The target is the Like-Sm ribonucleoprotein core from Thermoproteota.

Target sequence (residues unprefixed): MSQQRPASPLRVLREARNRVILVKLKDGSEYIGKLELTDGTMNLILSDCVEVDSETMEPKVKYGRVLIRGSMVVFVSVDYELYGKLPEVSGA

Starting antibody Fv (heavy chain H:, light chain L:, each numbered sequentially): VH: QVQLVQSGAEVKKPGSSVKVSCKASGGSFDDYYMHWVRQAPGQGLEWIGRIYPAPGYVNYNQKFKGRATITADKSTSTAYMELSSLRSEDTAVYYCARLLNKKSYVLGYWGQGTLVTVSS VL: QIQLTQSPSSLSASVGDRVTITCSASSSSKYFYWYQQKPGKAPKAWIYYISNLVSGVPSRFSGSGSGTDYTLTISSLQPEDFATYYCQQHSRSSYTFGGGTKVEIK

Backbone model:
């Protein structure tokens, strides 16, 4: 495996374009969707966006195409599609 | 009233692939995960994975990762499970299943099952 | 990595007997379920969230849990209760079934 310099955080996020990502917001809600666009303040446009239950990952609400304000974001999992899931939740 | 109808039994040779279908009716296809569960003869139940049909978000049991492919076609309300590189231990009845509702999260609707036999 | 150990693997009992099936989990969770399966049929949802009966399940069935130990109890076994019972627990990303307990009527 080649050793590459770490990309900037925003470049890593832009490189996840057209991939399915997981987003956690400050209110504790979680969303999965395809990343269409992001900008320098981490605003996200997601297509096929679905809010999921944080304990079960079961779908709660379909939002379709949404803008998420970067100021609301706690984290983004850019590798979600590659692994197919978040790290396992113990006892859940 | 939700009904899940699966494709018919299949006989396969080792090393080949099988694709089982599950057609849903009587409920919202897009609002629930469709699960796949198998049962080898005389054995217990084994979870394979699930798909949220539109837009097609999947999760797999790690045992089947790389061999199982779960897909869905919203236009026909049909989910599919394909298992590749078949071995004799893959002989089983394959079920599709859906949650009864979003309050209990129990698998309450099941297809009739599809027997897949892998033999030389 | 949820692991479920179900016991006994089989039992024989008479109509009217009290039957108890156990399931030990590697971790506790409220997302714990029981299914009934009769020969040649798909499983049926039976108990959800440890102790709640699915609609239509007879009141002679009950479920309980303490720590990582869960039980399904049939207070007075009936002929239609012969079946295999599976426990099931799930995490965010995966589902695990127990090995099953076959209940046979003497």
């Amino acid at each position: 495996m080649s050793q590459q310099r770490p990309a900037s955080p925003l470049r890593v996020l832009r490189e996840a374009r057209n991939r399915v990502i997981l987003v956690k917001l400050k209110d504790g809600s979680e969303y999965i969707g395809k990343l269409e666009l992001t900008d320098g303040t981490m605003n996200l446009i997601l297509s096929d966006c679905v809010e999921v239950d944080s304990e079960t990952m079961e779908p709660k609400v379909k939002y379709g195409r949404v803008l998420i304000r970067g100021s609301m974001v706690v984290f983004v999992s850019v590798d979600y599609e590659l692994y197919g899931k978040l790290p396992e939740v113990s006892g859940a | 009233q939700v009904q899940l109808v699966q494709s018919g039994a299949e006989v396969k040779k080792p090393g080949s692939s099988v694709k089982v279908s599950c057609k849903a009716s009587g409920g919202s296809f897009d609002d629930y995960y469709m699960h796949w569960v198998r049962q080898a003869p005389g054995q217990g139940l084994e979870w394979i994975g699930r798909i949220y049909p539109a837009p097609g978000y999947v999760n797999y049991n790690q045992k089947f990762k790389g061999r199982a492919t779960i897909t869905a076609d919203k236009s026909t309300s049909t989910a599919y499970m394909e298992l590749s590189s078949l071995r004799s231990e893959d002989t089983a009845v394959y079920y599709c299943a859906r949650l009864l509702n979003k309050k209990s999260y129990v698998l309450g609707y099941w297809g009739q099952g599809t027997l897949v036999t892998v033999s030389s | 990595q949820i692991q479920l150990t179900q016991s006994p693997s089989s039992l024989s009992a008479s109509v009217g007997d009290r039957v108890t099936i156990t399931c030990s989990a590697s971790s506790s969770s409220k997302y714990f379920y029981w299914y009934q399966q009769k020969p040649g049929k798909a499983p049926k949802a039976w108990i959800y969230y440890i102790s709640n009966l699915v609609s239509g399940v007879p009141s002679r069935f009950s479920g309980s849990g303490s720590g990582t130990d869960y039980t399904l109890t049939i207070s007075s076994l009936q002929p239609e209760d012969f079946a295999t019972y599976y426990c099931q627990q799930h995490s965010r990303s995966s589902y695990t079934f127990g090995g099953g307990t076959k209940v046979e009527i003497k």

All structures and binding outcomes here are computed predictions, not measurements.

## Design 1: H:Tyr52 and L:Arg92

H:Tyr52 rests against Val50, Pro59 and Lys62. L:Arg92 forms a salt bridge with Glu30, hydrogen-bonds to the Ser54 backbone and touches Met57. Would the antibody bind better or worse with glutamate in place of H:Tyr52 and isoleucine in place of L:Arg92?

Prediction: Far worse. The complex cannot be modelled reliably, so contacts cannot explain the loss. The starting antibody remains the parent, the best design so far.

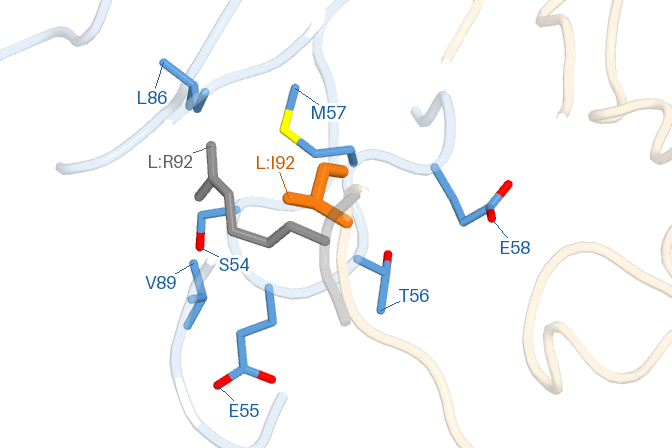
Isoleucine in place of L:Arg92, overlaid on the parent's pose near Ser54 and Met57, with the old side chain gray, the new orange and target residues blue. The close-ups each come from a single predicted structure, whose polar contacts are dashed; the text follows the consensus of the predictions, so the two can differ.

## Design 2: H:Val58

H:Val58 grazes Gly84. Can threonine in its place be regarded as beneficial?

Prediction: No, it is inconsequential. Threonine only brushes Glu81, Tyr83, Gly84 and Lys85, probably too lightly to matter.

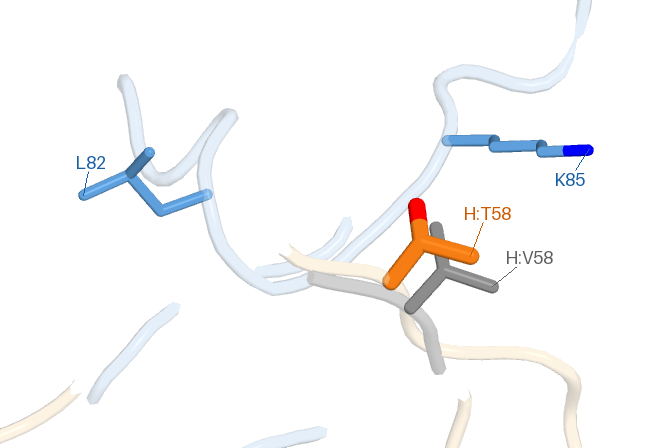
Threonine in place of H:Val58, with Leu82 and Lys85.

## Design 3: H:Asp30

H:Asp30 holds Lys62 through a salt bridge and a backbone hydrogen bond. What does isoleucine in its place mean for binding?

Prediction: Essentially unaltered binding. Both bonds disappear, as does the H:Tyr52 contact with Lys62, suggesting that these links contribute little.

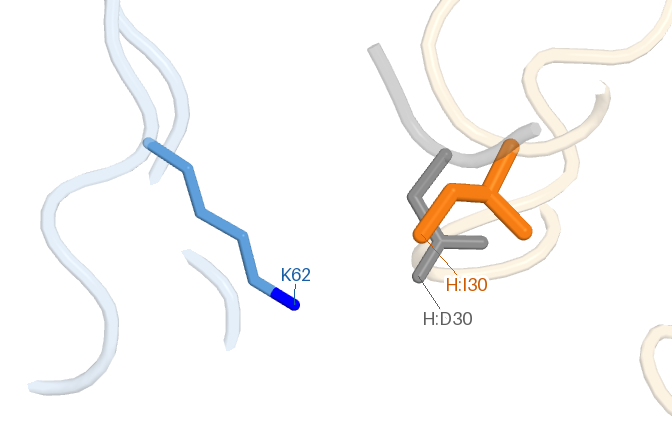
Isoleucine in place of H:Asp30, with Lys62.

## Design 4: H:Asp30 and H:Tyr105

H:Asp30 pairs with Lys62, while H:Tyr105 lies against Thr56 and Glu58. Which way does affinity shift with tyrosine in place of H:Asp30 and valine in place of H:Tyr105?

Prediction: Neither way; it is likely unchanged. H:Tyr30 finds no lasting partner, and L:Tyr95 loses its hydrogen bond to Glu58. Valine still reaches Glu58, so a ring seems unnecessary there.

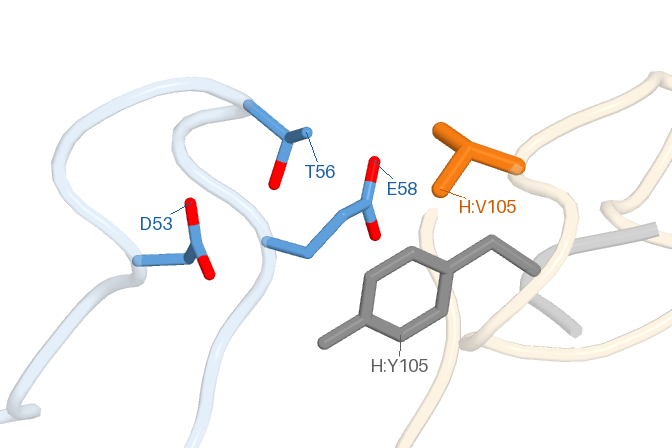
Valine in place of H:Tyr105, with Thr56 and Glu58.

## Design 5: H:Asp30 and L:Ser93

H:Asp30 bonds to Lys62, whereas L:Ser93 has no stable contact. Is tyrosine in place of H:Asp30, with tryptophan in place of L:Ser93, favourable or unfavourable?

Prediction: Neither; it looks neutral. Tryptophan meets Met57, Tyr80 and Tyr83, while H:Tyr30 lets go of Lys62. Added contact need not bring a net gain.

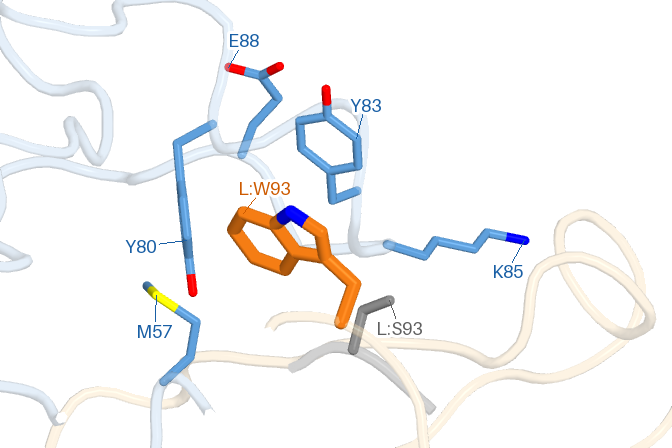
Tryptophan in place of L:Ser93, with Met57, Tyr80 and Tyr83.

## Design 6: H:Tyr57

H:Tyr57 covers strand residues Val20, Ile32 and Gly33 and hydrogen-bonds to the backbones of Lys34 and Asp48. Would binding be better or worse with arginine in its place?

Prediction: Neither, it should be similar. Arginine keeps Val20 and Ile32 but loses the hydrogen bonds. The antibody shifts, bringing H:Pro55 onto Val20, Ile32 and Gly33, which may compensate.

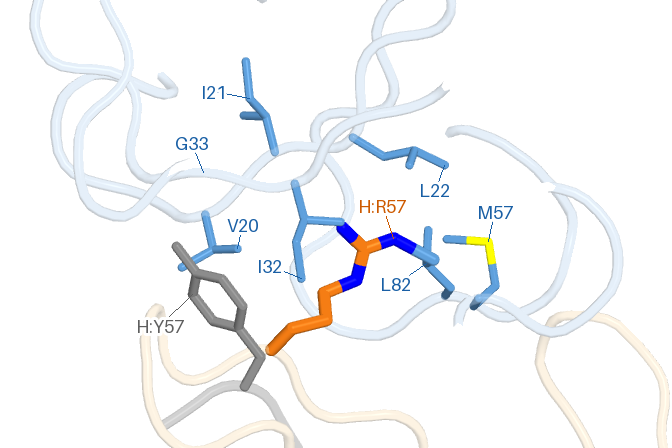
Arginine in place of H:Tyr57, with Val20, Ile32 and Gly33.

## Design 7: H:Lys102

H:Lys102, in CDR-H3, hydrogen-bonds to the Pro59 backbone. Does leucine in its place benefit target engagement?

Prediction: Yes, and this design becomes the parent. Leucine only skims Pro59, but the antibody repositions. H:Arg50 and H:Tyr105 bond to the backbones of Thr56 and Pro59, respectively, and H:Tyr57 reaches Met57, while some links to Lys62 and Asp48 disappear. Removing lysine may allow a better fit against the target loop spanning Ser54 to Pro59.

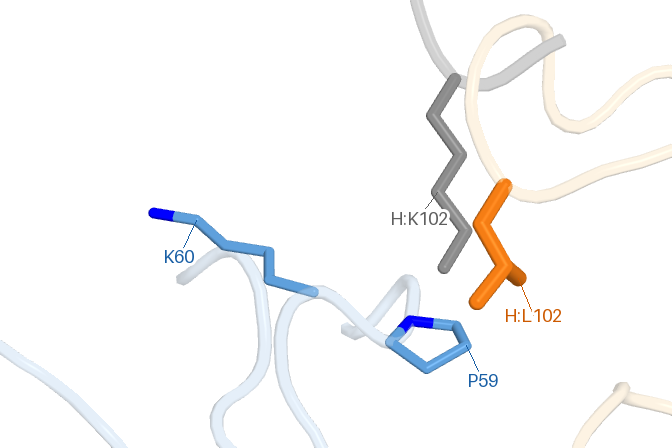
Leucine in place of H:Lys102, with Pro59 and Lys60.

## Design 8: L:His90

L:His90, in CDR-L3, touches Thr56 and hydrogen-bonds to Glu58. What is the binding consequence of arginine in its place?

Prediction: Enhanced binding, and the replacement is carried forward. Arginine lies along both residues, bonds to the Thr56 backbone and forms a salt bridge with Glu58. Its reach and positive charge probably suit this acidic loop. L:Tyr31 gains a hydrogen bond to Glu55, although the recent H:Arg50 and H:Tyr105 bonds are lost.

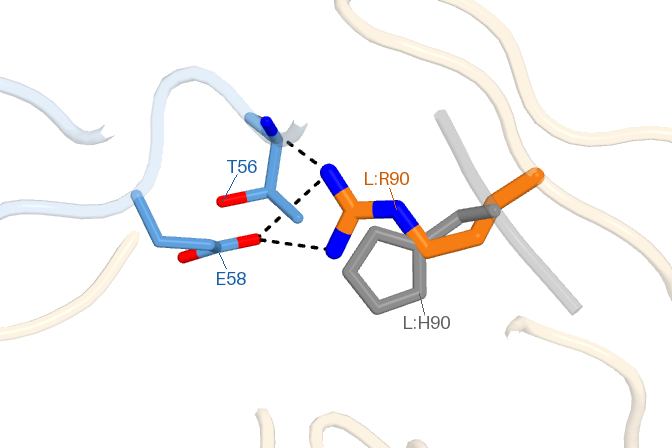
Arginine in place of L:His90, with Thr56 and Glu58.

## Design 9: H:Tyr33 and L:Arg92

H:Tyr33 bonds to the Met57 backbone and lies along Met57, Glu58 and Pro59. L:Arg92 engages Glu30, Ser54, Glu55 and Met57. Where does affinity move with leucine in place of H:Tyr33 and tyrosine in place of L:Arg92?

Prediction: Downward; it likely drops steeply. No reliable binding arrangement emerges. Lost polar anchors are a plausible cause, but neither replacement can be blamed alone.

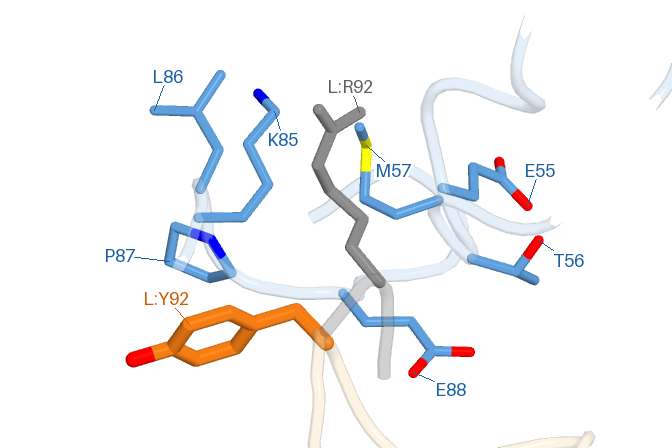
Tyrosine in place of L:Arg92, with Glu55, Thr56 and Met57.

## Design 10: H:Tyr52 and L:Tyr95

H:Tyr52 contacts Val50 and Pro59, and L:Tyr95 hydrogen-bonds to Glu58. Is leucine in place of H:Tyr52, with tryptophan in place of L:Tyr95, favourable or unfavourable?

Prediction: Neither; the pair appears neutral. Leucine keeps Pro59, while tryptophan hardly reaches Glu58. The L:Tyr95 bond seems dispensable in this setting.

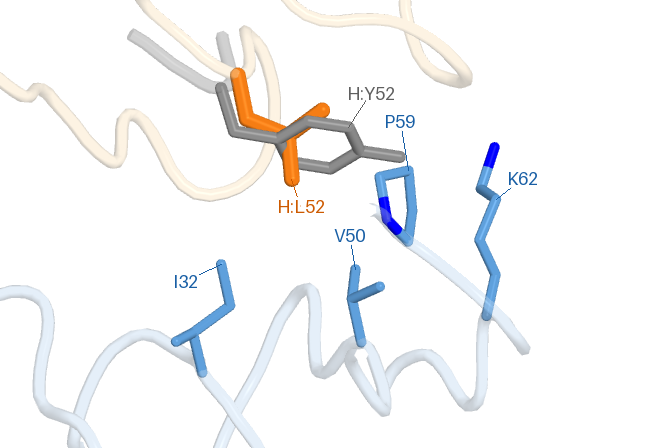
Leucine in place of H:Tyr52, with Val50 and Pro59.

## Design 11: H:Ala54

H:Ala54 sits against loop residue Asp48. Would the antibody bind better or worse with histidine in its place?

Prediction: Worse, apparently. The Asp48 contact gives way to a backbone hydrogen bond with Lys62, and L:Tyr95 loses its bond to Glu58. The ring may be too bulky for this spot.

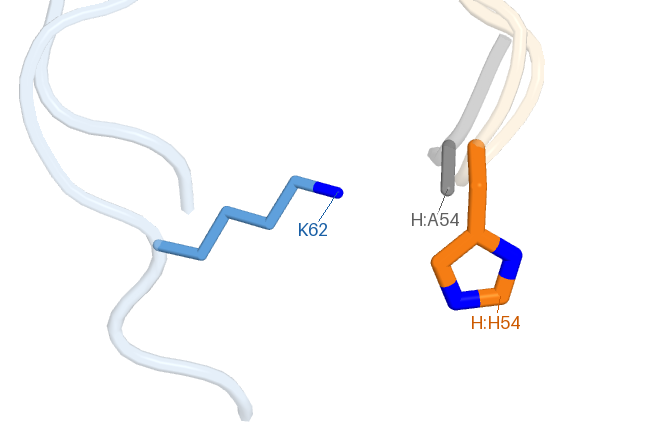
Histidine in place of H:Ala54, near Lys62, with the parent overlaid on the new pose.

## Design 12: H:Tyr52 and H:Pro55

H:Tyr52 touches Val50 and Pro59, while H:Pro55 covers Val20, Ile32, Gly33 and Asp48. Is there a benefit from leucine in place of H:Tyr52 and valine in place of H:Pro55?

Prediction: No, the pair is inconsequential. Leucine retains Pro59, and valine covers Val20, Ile32, Gly33 and Val50. Keeping this nonpolar patch covered may be enough.

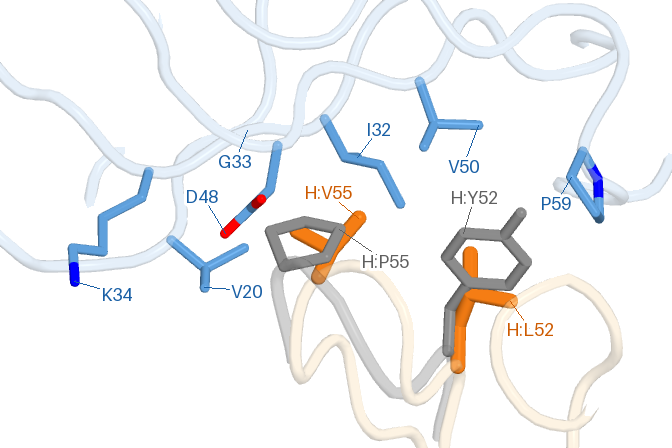
Valine in place of H:Pro55 and leucine in place of H:Tyr52, with Val20, Ile32, Val50 and Pro59.

## Design 13: H:Tyr105 and L:Ser93

H:Tyr105 leans on Thr56 and Glu58, and L:Ser93 grazes Tyr83. How does binding respond to leucine in place of H:Tyr105 and tyrosine in place of L:Ser93?

Prediction: Enhanced binding, making this the parent. Leucine preserves the Thr56 and Glu58 contacts, and tyrosine settles against Met57. Covering methionine may help, but tryptophan also reaches it in design 5 without a net gain, so the credit stays with the pair.

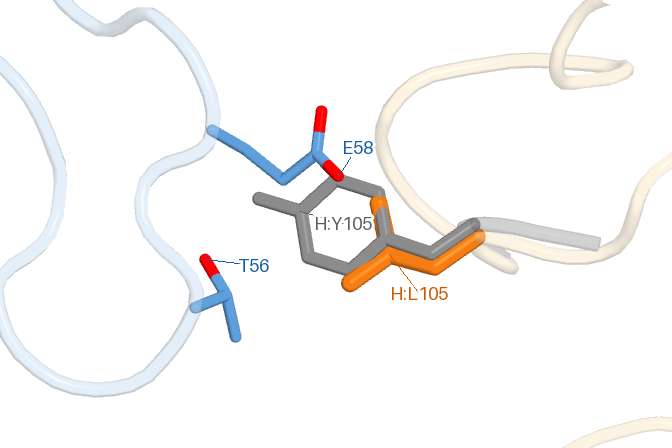
Leucine in place of H:Tyr105, with Thr56 and Glu58.

## Design 14: L:Arg90

L:Arg90 bonds to the Thr56 backbone and pairs with Glu58. In which direction does leucine in its place shift affinity?

Prediction: Downward, likely by a large margin. Leucine touches only Thr56, the antibody moves, and L:Tyr93 leaves Met57. Nonpolar contact apparently cannot substitute for arginine's charge and hydrogen bonding.

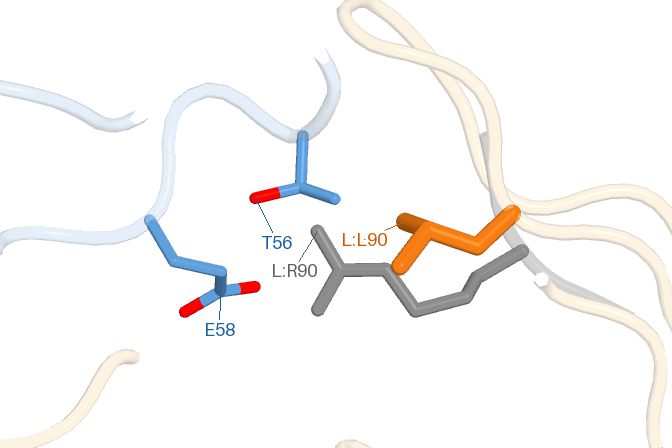
Leucine in place of L:Arg90, with Thr56 and Glu58.

## Design 15: H:Tyr52

H:Tyr52 now contacts Ile32, Val50 and Pro59. Is glutamine in its place favourable or unfavourable?

Prediction: Strongly unfavourable. Glutamine keeps only Pro59, which H:Leu102 stops touching. Leucine also keeps only Pro59 yet is tolerated in designs 10 and 12, so the likelier problem is a polar side chain on a nonpolar patch.

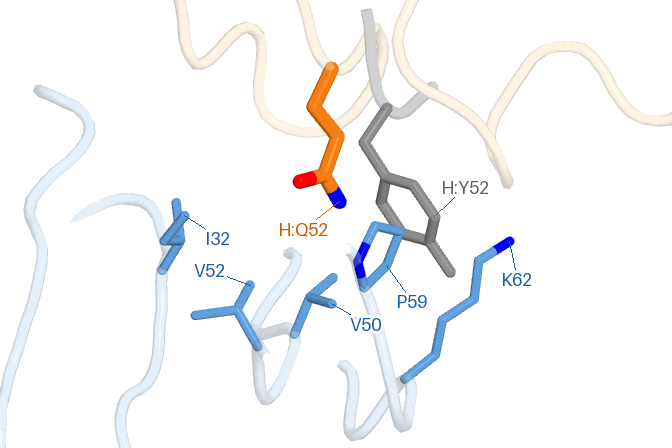
Glutamine in place of H:Tyr52, with Ile32, Val50 and Pro59.

## Design 16: H:Leu102

H:Leu102 rests on Pro59. Would binding be better or worse with aspartate in its place?

Prediction: Neither, it should be similar. Aspartate makes no lasting contact. This suggests that the gain in design 7 owes more to removing lysine than to adding leucine.

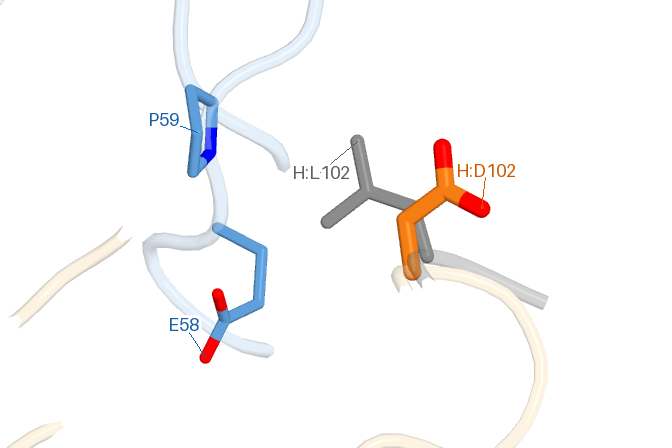
Aspartate in place of H:Leu102, with Glu58 and Pro59.

## Design 17: L:Arg92

L:Arg92 pairs with Glu30, bonds to the Ser54 backbone and touches Met57. Can asparagine in its place be considered beneficial?

Prediction: No, it is detrimental. Asparagine contacts Thr56 and Met57 but loses the polar links, probably because it is short and uncharged.

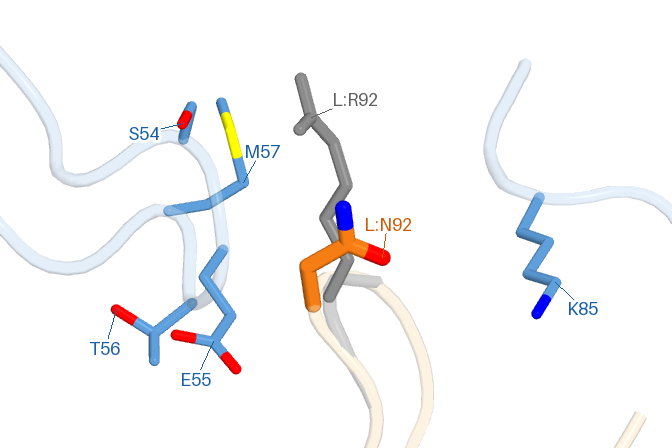
Asparagine in place of L:Arg92, near Ser54, Thr56 and Met57, with the parent overlaid on the new pose.

## Design 18: H:Pro55 and L:Arg90

H:Pro55 covers Val20, Ile32, Gly33 and Asp48, while L:Arg90 grips Thr56 and Glu58. What follows from glutamine in place of H:Pro55 and asparagine in place of L:Arg90?

Prediction: Greatly reduced binding. In a shifted pose, glutamine touches Val20 and Ile32 and bonds to the Ile32 and Asp48 backbones, while asparagine scarcely reaches Thr56 and Glu58. Design 14 points to the loss of arginine, though glutamine may contribute.

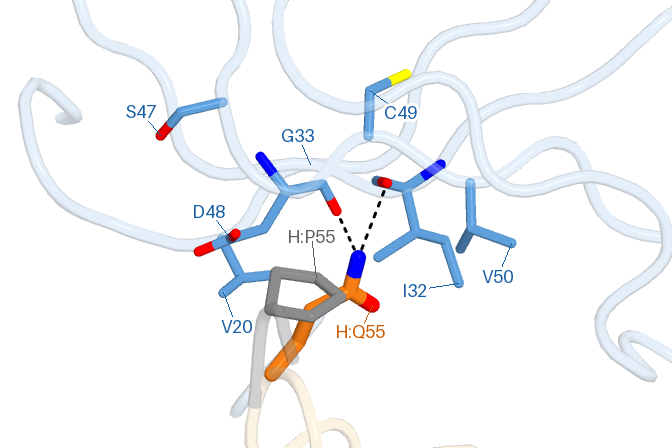
Glutamine in place of H:Pro55, with Val20, Ile32 and Asp48.

## What the predictions favour

Design 13 ranks best and is predicted to bind far better than the start. It carries leucine in place of both H:Lys102 and H:Tyr105, arginine in place of L:His90 and tyrosine in place of L:Ser93.

Its sequence: VH: QVQLVQSGAEVKKPGSSVKVSCKASGGSFDDYYMHWVRQAPGQGLEWIGRIYPAPGYVNYNQKFKGRATITADKSTSTAYMELSSLRSEDTAVYYCARLLNLKSLVLGYWGQGTLVTVSS VL: QIQLTQSPSSLSASVGDRVTITCSASSSSKYFYWYQQKPGKAPKAWIYYISNLVSGVPSRFSGSGSGTDYTLTISSLQPEDFATYYCQQRSRYSYTFGGGTKVEIK

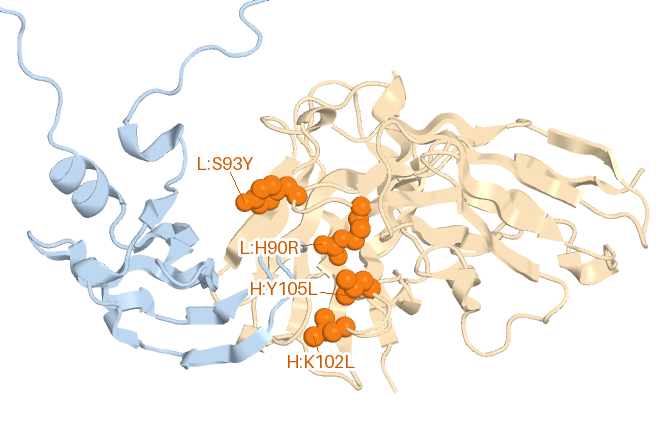
The final complex, with the target pale blue, the antibody pale orange and side chains that differ from the start as orange spheres.

The predictions favour long, positive side chains around the target's acidic loop: L:Arg90 for Thr56 and Glu58, and L:Arg92 for Ser54 and nearby Glu30. H:Tyr33, H:Leu105 and L:Tyr93 line the same loop, although their individual contributions are not isolated. Beside it, the surface formed by Val20, Ile32, Val50 and Pro59 appears to want hydrophobic cover, especially tyrosine or perhaps leucine at H:52, with proline or valine at H:55.

The models argue against shorter, uncharged residues at L:90 or L:92, a strongly polar residue at H:52, histidine's bulk at H:54 and lysine at H:102. H:30, H:57 and H:58 tolerate the replacements tried, without predicted gain.